A lysine on one strand of the BolA-like protein from Saccharomycetales stands out in this binding site: in the starting model, it hydrogen-bonds to three residues of an antibody Fv. Every structure and binding effect described here is computed, not measured.

Target sequence: MWKIAIRRYTTLGLDPAEKHIYDKLQKALDPKSLFVKDVSGGCGSMYAINIESKAFNGINVVKQHRLVNSILKDEISKWHGLQLVTKPVKD

Starting Fv: VH: QVQLLESGGKLVKPGGSLRLSCAASGFTFSSYVMIWIRQAPGKGLEWISYINANGDFKIYADSLMGRFTISRDNAKNSLYLQMNSLRTEDTAVYYCARGNGGGGGGRNPWRGLDHWGQGTLVTVSS VL: DIVMTQSPLSLPVTPGEPASISCRSSQSLAPNEVFNFLEWYLQKPGQSPQLLIYLASNRASGVPDRFSGSGSGTDFTLKISRVEAEDAGVYYCMQSLQRLYTFGGGTKVEIK

In silico complex, binder last:
């Protein structure tokens, strides 16, 4: 019987660092859609994030990014890069 | 020079076990994710397992049905694949590969599987 | 489960002529609209695969500039502007979006 954590139902293929970021954003922003990927090839130093949330409705992109940055303040301080896409929820 | 060398491939009977090794040199092995990929004779490439740099995260292809275990020993610059309950469909050349990342103080983005070993042949036959 | 579909399966080419290989994914490989998580590899006869292109369009170190990658989302193309004899082999695309990553079925380039 294999004991590998079941990755598919909550955090499809995410490594522990990616899952940490994913869970933190999920809890804080309750997103409609969320993508988190370490784009440094497993080093944990560069991330791509796409997040769609009602929390972004009615505020401009700069404020949307500031909200994400404040949630991930401690994590981002250790990173070399972040590619962030934020989207308000339509309708 | 980055080098990856697989070993341990041989003829085994169905139901048997075999451990593959991949010896790494020429880079900081402990900073890179490592992958096993196999290729059945005359067939395409199949990604079968992934292990992150410190070894605390592992993924396997569903087709393996829990029969294989990836591991690494960062002190020995070695990657392993323990294969149990072998079947004839496991017959393949097994490659280890390095996922490019972590270089330049972690400033290098993902750049694919930039180095591959030469492969080791596993034959599962009665 | 991202399925990668390559065409053609076999591509005979006269040396000096261009070649074009198509790769299609079952879902977008550009979820953040910045990166396309797609790589190209070449497996020459009797050799292990080698990386040609990463993130859809970037040549790996040491890869000649006659190789170029393009495309976005679900449709990707590898082009060889002038095929040389050493370019013979099987070309694979691979999605690098979701672990475990998946390969296309391969395109065999043969030099006539």
């Amino acid at each position: 019987m294999w004991k590998i954590a079941i990755r598919r139902y909550t955090t499809l293929g995410l490594d522990p660092a990616e899952k940490h970021i994913y869970d933190k954003l999920q809890k804080a922003l309750d997103p409609k859609s969320l993508f988190v990927k370490d784009v440094s090839g497993g080093c944990g130093s560069m991330y791509a994030i796409n997040i769609e949330s009602k929390a972004f409705n009615g505020i401009n992109v700069v404020k949307q990014h500031r909200l994400v940055n404040s949630i991930l303040k401690d994590e981002i301080s250790k990173w070399h890069g972040l590619q962030l896409v934020t989207k308000p929820v339509k309708d | 020079q980055v080098q990856l060398l697989e070993s341990g491939g041989k003829l085994v009977k169905p139901g048997g076990s075999l451990r593959l090794s991949c010896a790494a040199s020429g880079f900081t092995f402990s900073s890179y994710v490592m992958i096993w990929i196999r290729q059945a004779p005359g067939k395409g490439l199949e990604w079968i397992s992934y292990i992150n740099a410190n070894g605390d995260f592992k993924i396997y292809a569903d087709s393996l049905m829990g029969r294989f275990t990836i591991s690494r020993d960062n002190a020995k610059n070695s990657l392993y694949l323990q294969m149990n309950s072998l079947r004839t469909e496991d017959t393949a050349v097994y490659y280890c590969a390095r996922g490019n990342g972590g270089g330049g103080g972690g400033r290098n983005p993902w750049r694919g599987l930039d180095h591959w070993g030469q492969g080791t042949l596993v034959t599962v036959s009665s | 489960d991202i399925v990668m579909t390559q065409s053609p399966l076999s591509l005979p080419v006269t040396p000096g002529e261009p070649a074009s290989i198509s790769c299609r994914s079952s879902q977008s490989l550009a979820p953040n609209e910045v990166f396309n998580f797609l790589e190209w590899y070449l497996q020459k006869p009797g050799q292990s695969p080698q990386l040609l292109i990463y993130l859809a369009s970037n040549r790996a170190s040491g890869v000649p500039d006659r190789f170029s990658g393009s495309g976005s989302g679900t449709d990707f193309t590898l082009k060889i502007s002038r095929v040389e004899a050493e370019d013979a082999g099987v070309y694979y695309c691979m999605q690098s979006l979701q672990r475990l990553y998946t390969f296309g079925g391969g395109t065999k380039v043969e030099i006539k």

That lysine is target K37, and its partners are VL S96, L97 and Y101. Binder residues are marked VH or VL and numbered sequentially along each chain. Each trial alters the parent sequence, meaning the best design so far.

## Trial 1

Problem: Should VH G106→L/VL F37→E be avoided?

Solution: Yes, predicted binding drops sharply, and the parent sequence stays. The backbone of VH G106, in CDR-H3, hydrogen-bonds to target S45, while VL F37, in CDR-L1, lies against target K37 and V39. The variant cannot be placed reliably, so its contacts are unknown. A carboxylate may suit the valine poorly, but neither substitution is isolated.

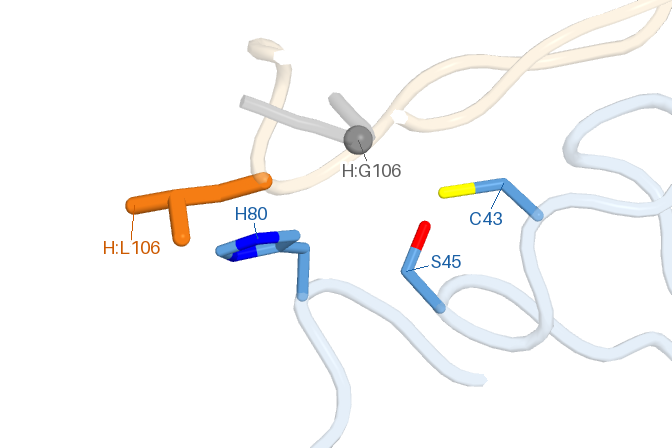
VH G106→L overlaid on the parent pose, with the old residue gray, the new one orange, and target C43, S45 and H80 blue. Throughout, dashed lines are the polar contacts of just the one model drawn; the text counts only contacts that most of the models share.

## Trial 2

Problem: The VH G102→L/VH W110→T variant and the parent sequence bind about equally. True or false?

Solution: False; the variant is predicted to bind worse and is dropped. In CDR-H3, VH L102 trades a backbone hydrogen bond with target S40 for contact with G42 and C43. VH T110 keeps the backbone bond to target V39 but no longer covers G41, and contacts with target H80 vanish too. Glycine's flexibility or tryptophan's broad ring may fit this target loop better.

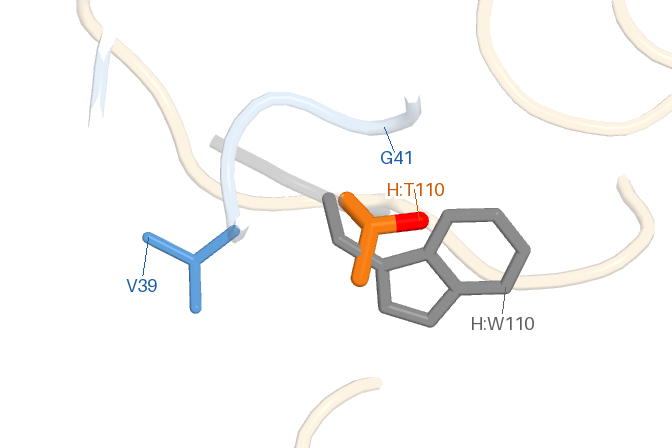
VH W110→T beside target V39 and G41.

## Trial 3

Problem: Does VH P109→T bring about stronger binding than that of the parent sequence?

Solution: No; predicted binding about matches the parent sequence, which is retained. Proline and threonine at this CDR-H3 position both merely graze target V39, S40 and M46, so little seems to be gained or lost.

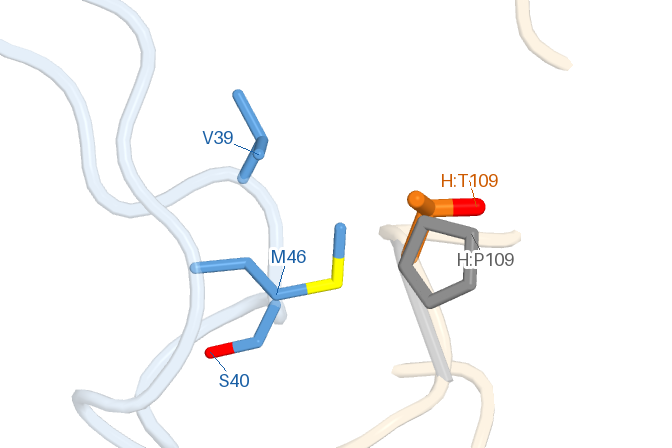
VH P109→T beside target V39, S40 and M46.

## Trial 4

Problem: State how VH F57→V alters the interaction with the target.

Solution: The predicted interaction is greatly diminished, so phenylalanine stays. Its ring, in CDR-H2, rests on target L14, D15 and P16, where a loop enters a helix. The variant yields no trustworthy pose, but valine is probably too short to span that surface.

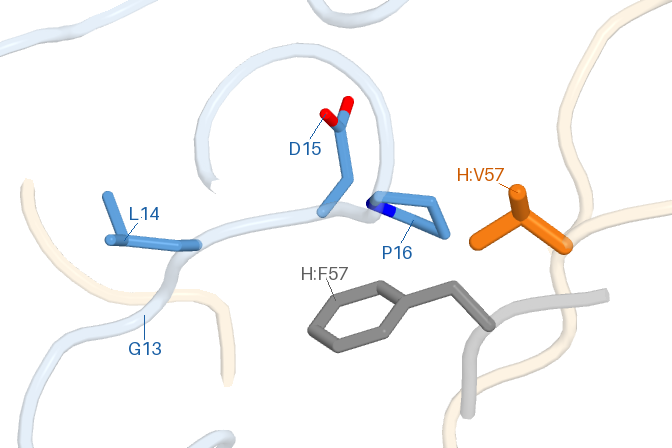
VH F57→V with target G13, L14, D15 and P16.

## Trial 5

Problem: Say plainly whether VH P109→S helps or harms binding.

Solution: Neither, really, in the prediction, and the parent sequence stands. Serine, like proline, only brushes target V39, S40 and M46. Proline's rigidity appears dispensable, yet a small hydroxyl side chain adds nothing evident.

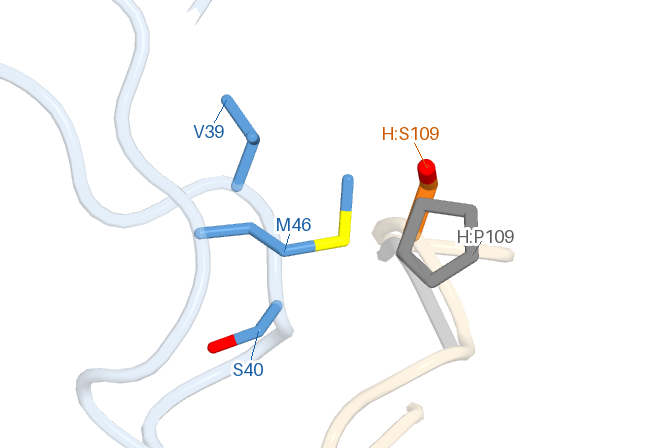
VH P109→S beside target V39, S40 and M46.

## Trial 6

Problem: Should VH I59→T/VL S96→Y be avoided?

Solution: Yes, computed binding drops, and both are discarded. VH I59, in CDR-H2, sits against target G13, whereas the smaller, more polar threonine makes no lasting contact. VL R99 also loses its hydrogen bond to that glycine's backbone. VL Y96, in CDR-L3, preserves the backbone bond to target K37. Loosening around target G13 is a plausible cause, though either substitution could contribute.

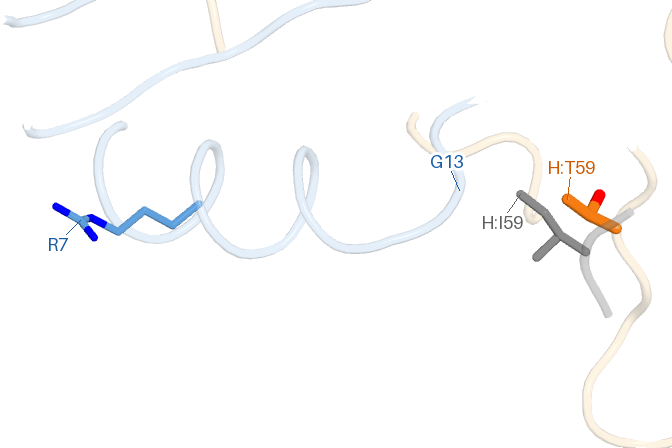
VH I59→T with target R7 and G13.

## Trial 7

Problem: The VH K58→I/VH G106→L variant binds about as well as the parent sequence. True or false?

Solution: False; modelled binding is worse, so neither is kept. VH K58, in CDR-H2, has no stable target contact, and isoleucine only skims target I6. VH L106 gives up the backbone bond to target S45, while VH G105 and R107 both release target H80. This stretch of CDR-H3 seems to pull away, but the pair leaves the cause unresolved.

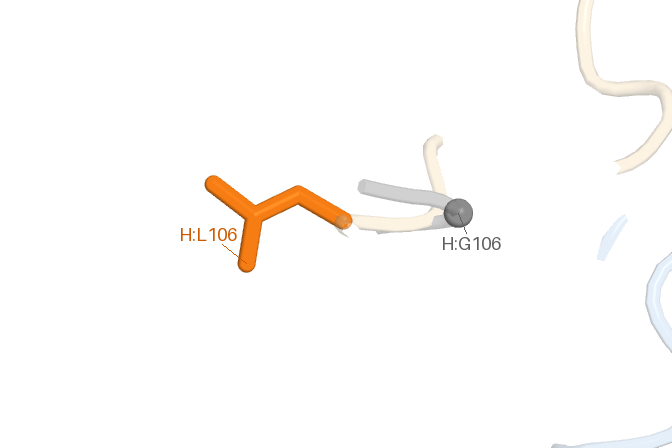
VH G106→L, with the parent binder overlaid on the variant's pose.

## Trial 8

Problem: Does VH R107→T/VL F37→L bring about stronger binding?

Solution: No, predicted binding weakens, and the parent sequence remains. In CDR-H3, VH R107 leans on target H80, whereas threonine just grazes target M46. VL L37 still reaches target K37 but not V39, and VH I59 slips off target G13. Both replacements are smaller, so reduced surface coverage is a likely explanation.

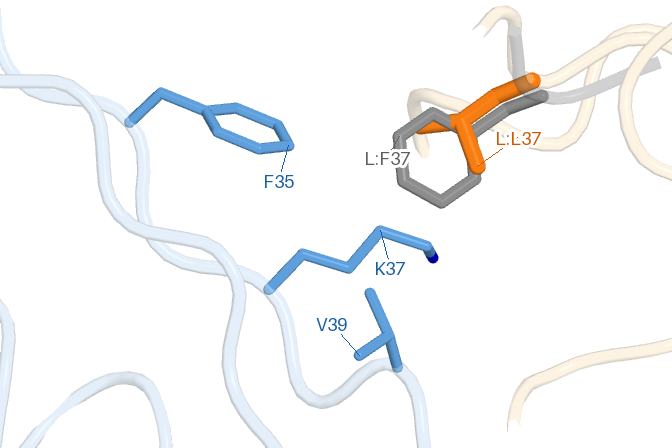
VL F37→L with target F35, K37 and V39.

## Trial 9

Problem: State how VH N108→K alters the interaction.

Solution: It leaves the predicted interaction essentially unaltered and is not adopted. Either side chain at this CDR-H3 position makes only glancing contact with target S40 and M46, and the added charge forms no salt bridge to the target.

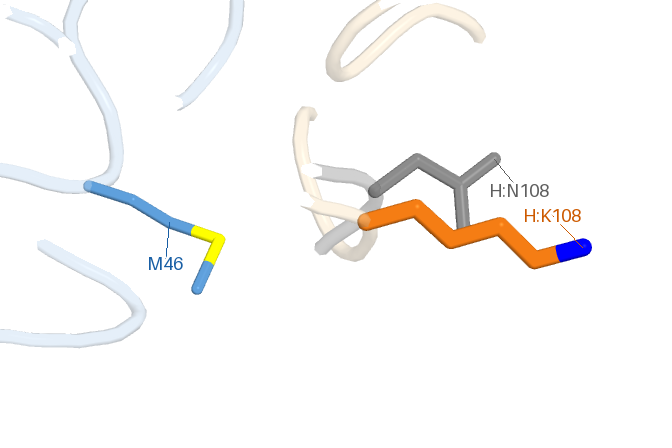
VH N108→K near target M46.

## Trial 10

Problem: Say plainly whether VH P109→F/VL N32→H helps or harms binding.

Solution: It is predicted to help, and the variant becomes the parent sequence. VH F109 settles against target V39 and M46, hydrophobic residues that proline, threonine and serine scarcely reach. In CDR-L1, VL N32 rests only on target A48. Histidine extends that contact to target F35, I49 and Q83 and hydrogen-bonds to the backbones of the last two. Both rings plausibly fill unused space, though their contributions cannot be separated.

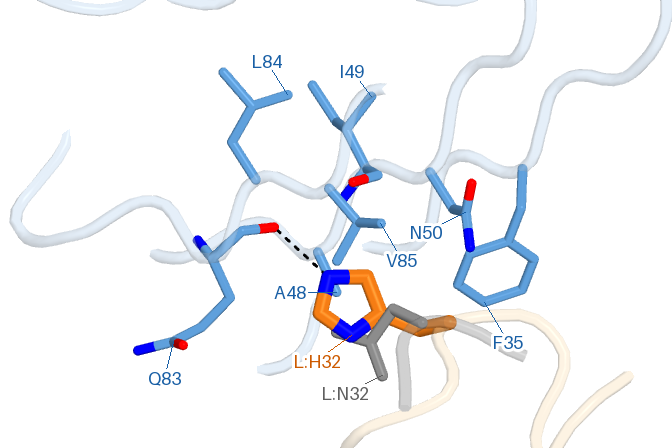
VL N32→H among target F35, A48, I49, N50, Q83, L84 and V85.

## Trial 11

Problem: Should VL E33→P be avoided?

Solution: No, it boosts predicted binding and joins the parent sequence. This CDR-L1 position surrenders a salt bridge with target K87 for nonpolar contact with V85, and neighbouring VL H32 now also meets target N50 and V85. Proline may steady the loop against the strands, and a salt bridge competing with water is often worth little.

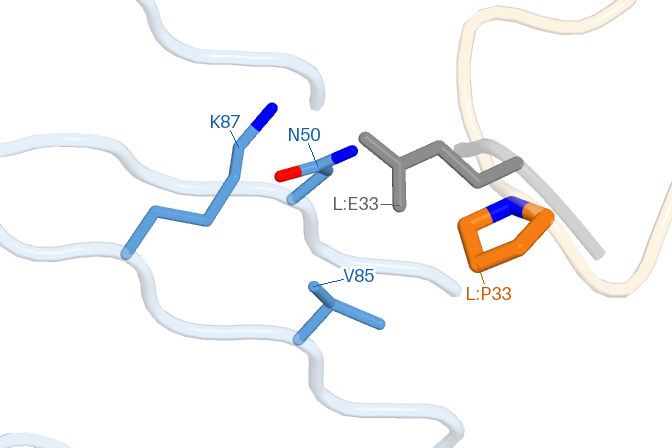
VL E33→P with target N50, V85 and K87.

## Trial 12

Problem: The VH F57→L/VH G101→L variant and the parent sequence bind about equally. True or false?

Solution: False; predicted binding is far worse, and the pair is rejected. VH L57 keeps target D15 and gains Y9 but abandons L14 and P16. In CDR-H3, VH L101 presses on target G41 and C43, which glycine hardly touches. Two hydrogen bonds disappear: VH G102 to target S40, and VL Y101 to target K37. The missing ring may matter, as in trial 4, and added bulk may displace CDR-H3.

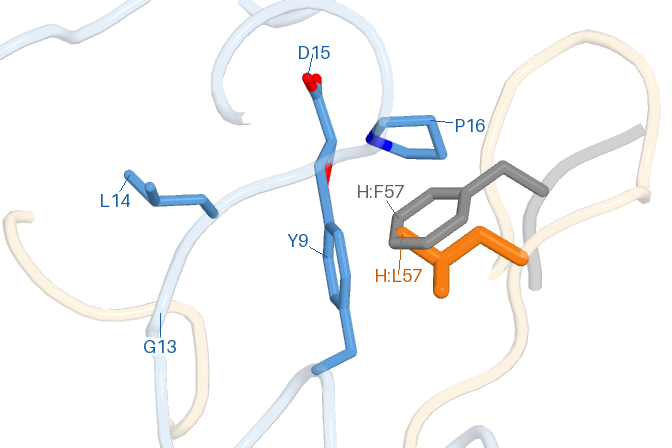
VH F57→L with target Y9, G13, L14, D15 and P16.

## Trial 13

Problem: Does VH G106→K/VL V34→T bring about stronger binding?

Solution: No; computed binding roughly matches the parent sequence, which stays. VL position 34, in CDR-L1, only brushes target Q83 either way. VH K106 loses the backbone bond to target S45, which suggests that this bond is dispensable and does not alone explain trials 1 and 7.

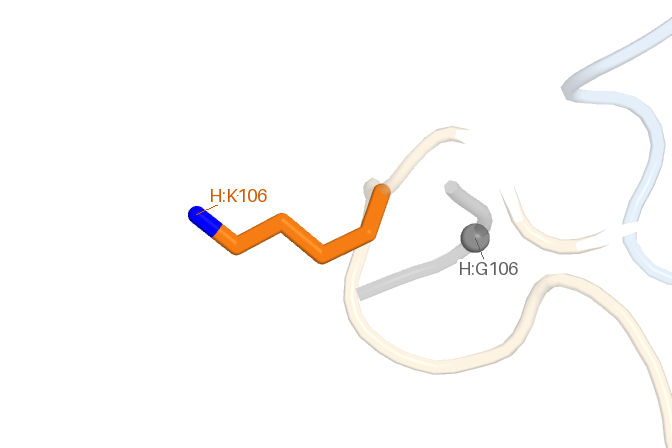
VH G106→K, with the parent binder overlaid on the variant's pose.

## Trial 14

Problem: State how VL F37→L alone alters the interaction.

Solution: The modelled interaction is diminished, so phenylalanine is retained. In the current parent sequence its ring spans target F35, K37 and V39, while leucine reaches only the lysine. Hydrophobicity alone appears insufficient without the ring's breadth.

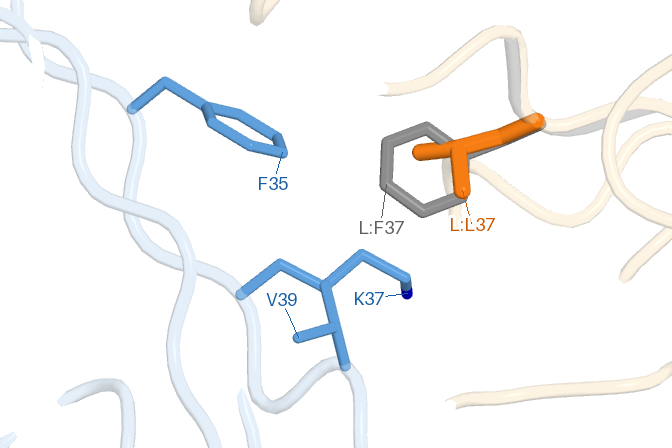
VL F37→L beside target F35, K37 and V39.

## Trial 15

Problem: Say plainly whether VH I59→E/VH G102→D helps or harms binding.

Solution: It harms predicted binding and is not carried forward. VH I59's faint touch on target G13 and VH G102's backbone bond to target S40 give way to no steady contact. VH F57 also loses target L14, and VL R99 loses its salt bridge to target D15. Unpaired carboxylates may be costly here, or the loop may need glycine's flexibility.

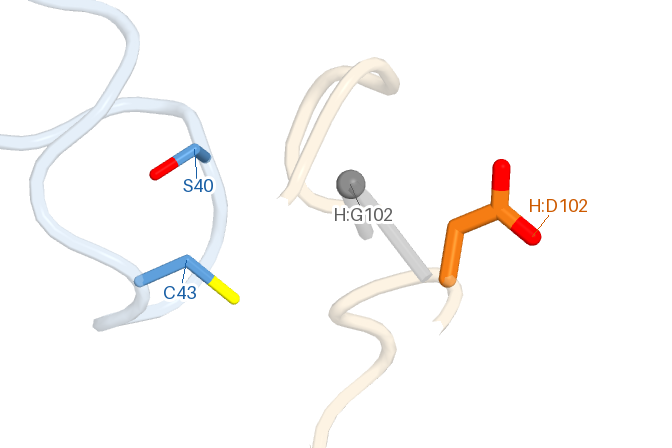
VH G102→D with target S40 and C43.

## The resulting design

The best design carries VH P109→F/VL N32→H/VL E33→P and is predicted to bind far better than the starting Fv, with a confidently modelled interface.

Final Fv: VH: QVQLLESGGKLVKPGGSLRLSCAASGFTFSSYVMIWIRQAPGKGLEWISYINANGDFKIYADSLMGRFTISRDNAKNSLYLQMNSLRTEDTAVYYCARGNGGGGGGRNFWRGLDHWGQGTLVTVSS VL: DIVMTQSPLSLPVTPGEPASISCRSSQSLAPHPVFNFLEWYLQKPGQSPQLLIYLASNRASGVPDRFSGSGSGTDFTLKISRVEAEDAGVYYCMQSLQRLYTFGGGTKVEIK

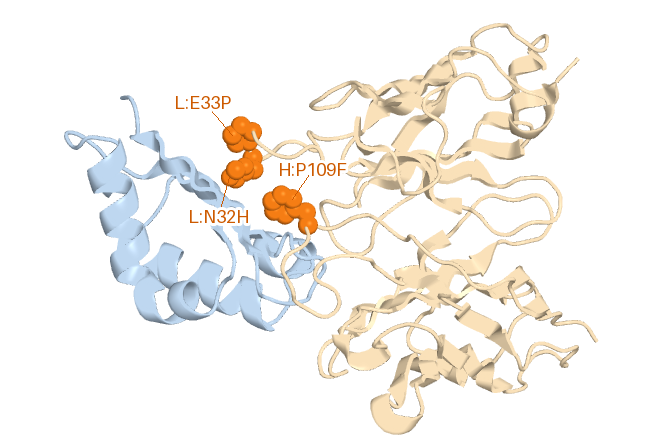
The final complex, with the target pale blue, the binder pale orange and the substituted side chains as orange spheres.

The predictions favor broad aromatic side chains at VH 57, over target L14 to P16, and at VL 37, over target F35, K37 and V39. They also favor VH F109 against target V39 and M46 together with VL H32 on the strands, and VL P33 against target V85.

Around these, the best model keeps the hydrogen bonds from VL S96, L97 and Y101 to target K37, the salt bridges from VL R99 to target D15 and E18, and the strand contacts of VL P31 and F35, although none is tested alone. VH G102 and W110 pair with the target backbone at S40 and V39.

The predictions argue against shrinking the rings at VH 57 and VL 37. Less certainly, because the evidence comes from paired substitutions, they disfavor replacing VH G101, G102 or W110, making VH 59 polar, and placing leucine at VH 106. Swaps that still only graze the target, as at VH 108, are expected to change little.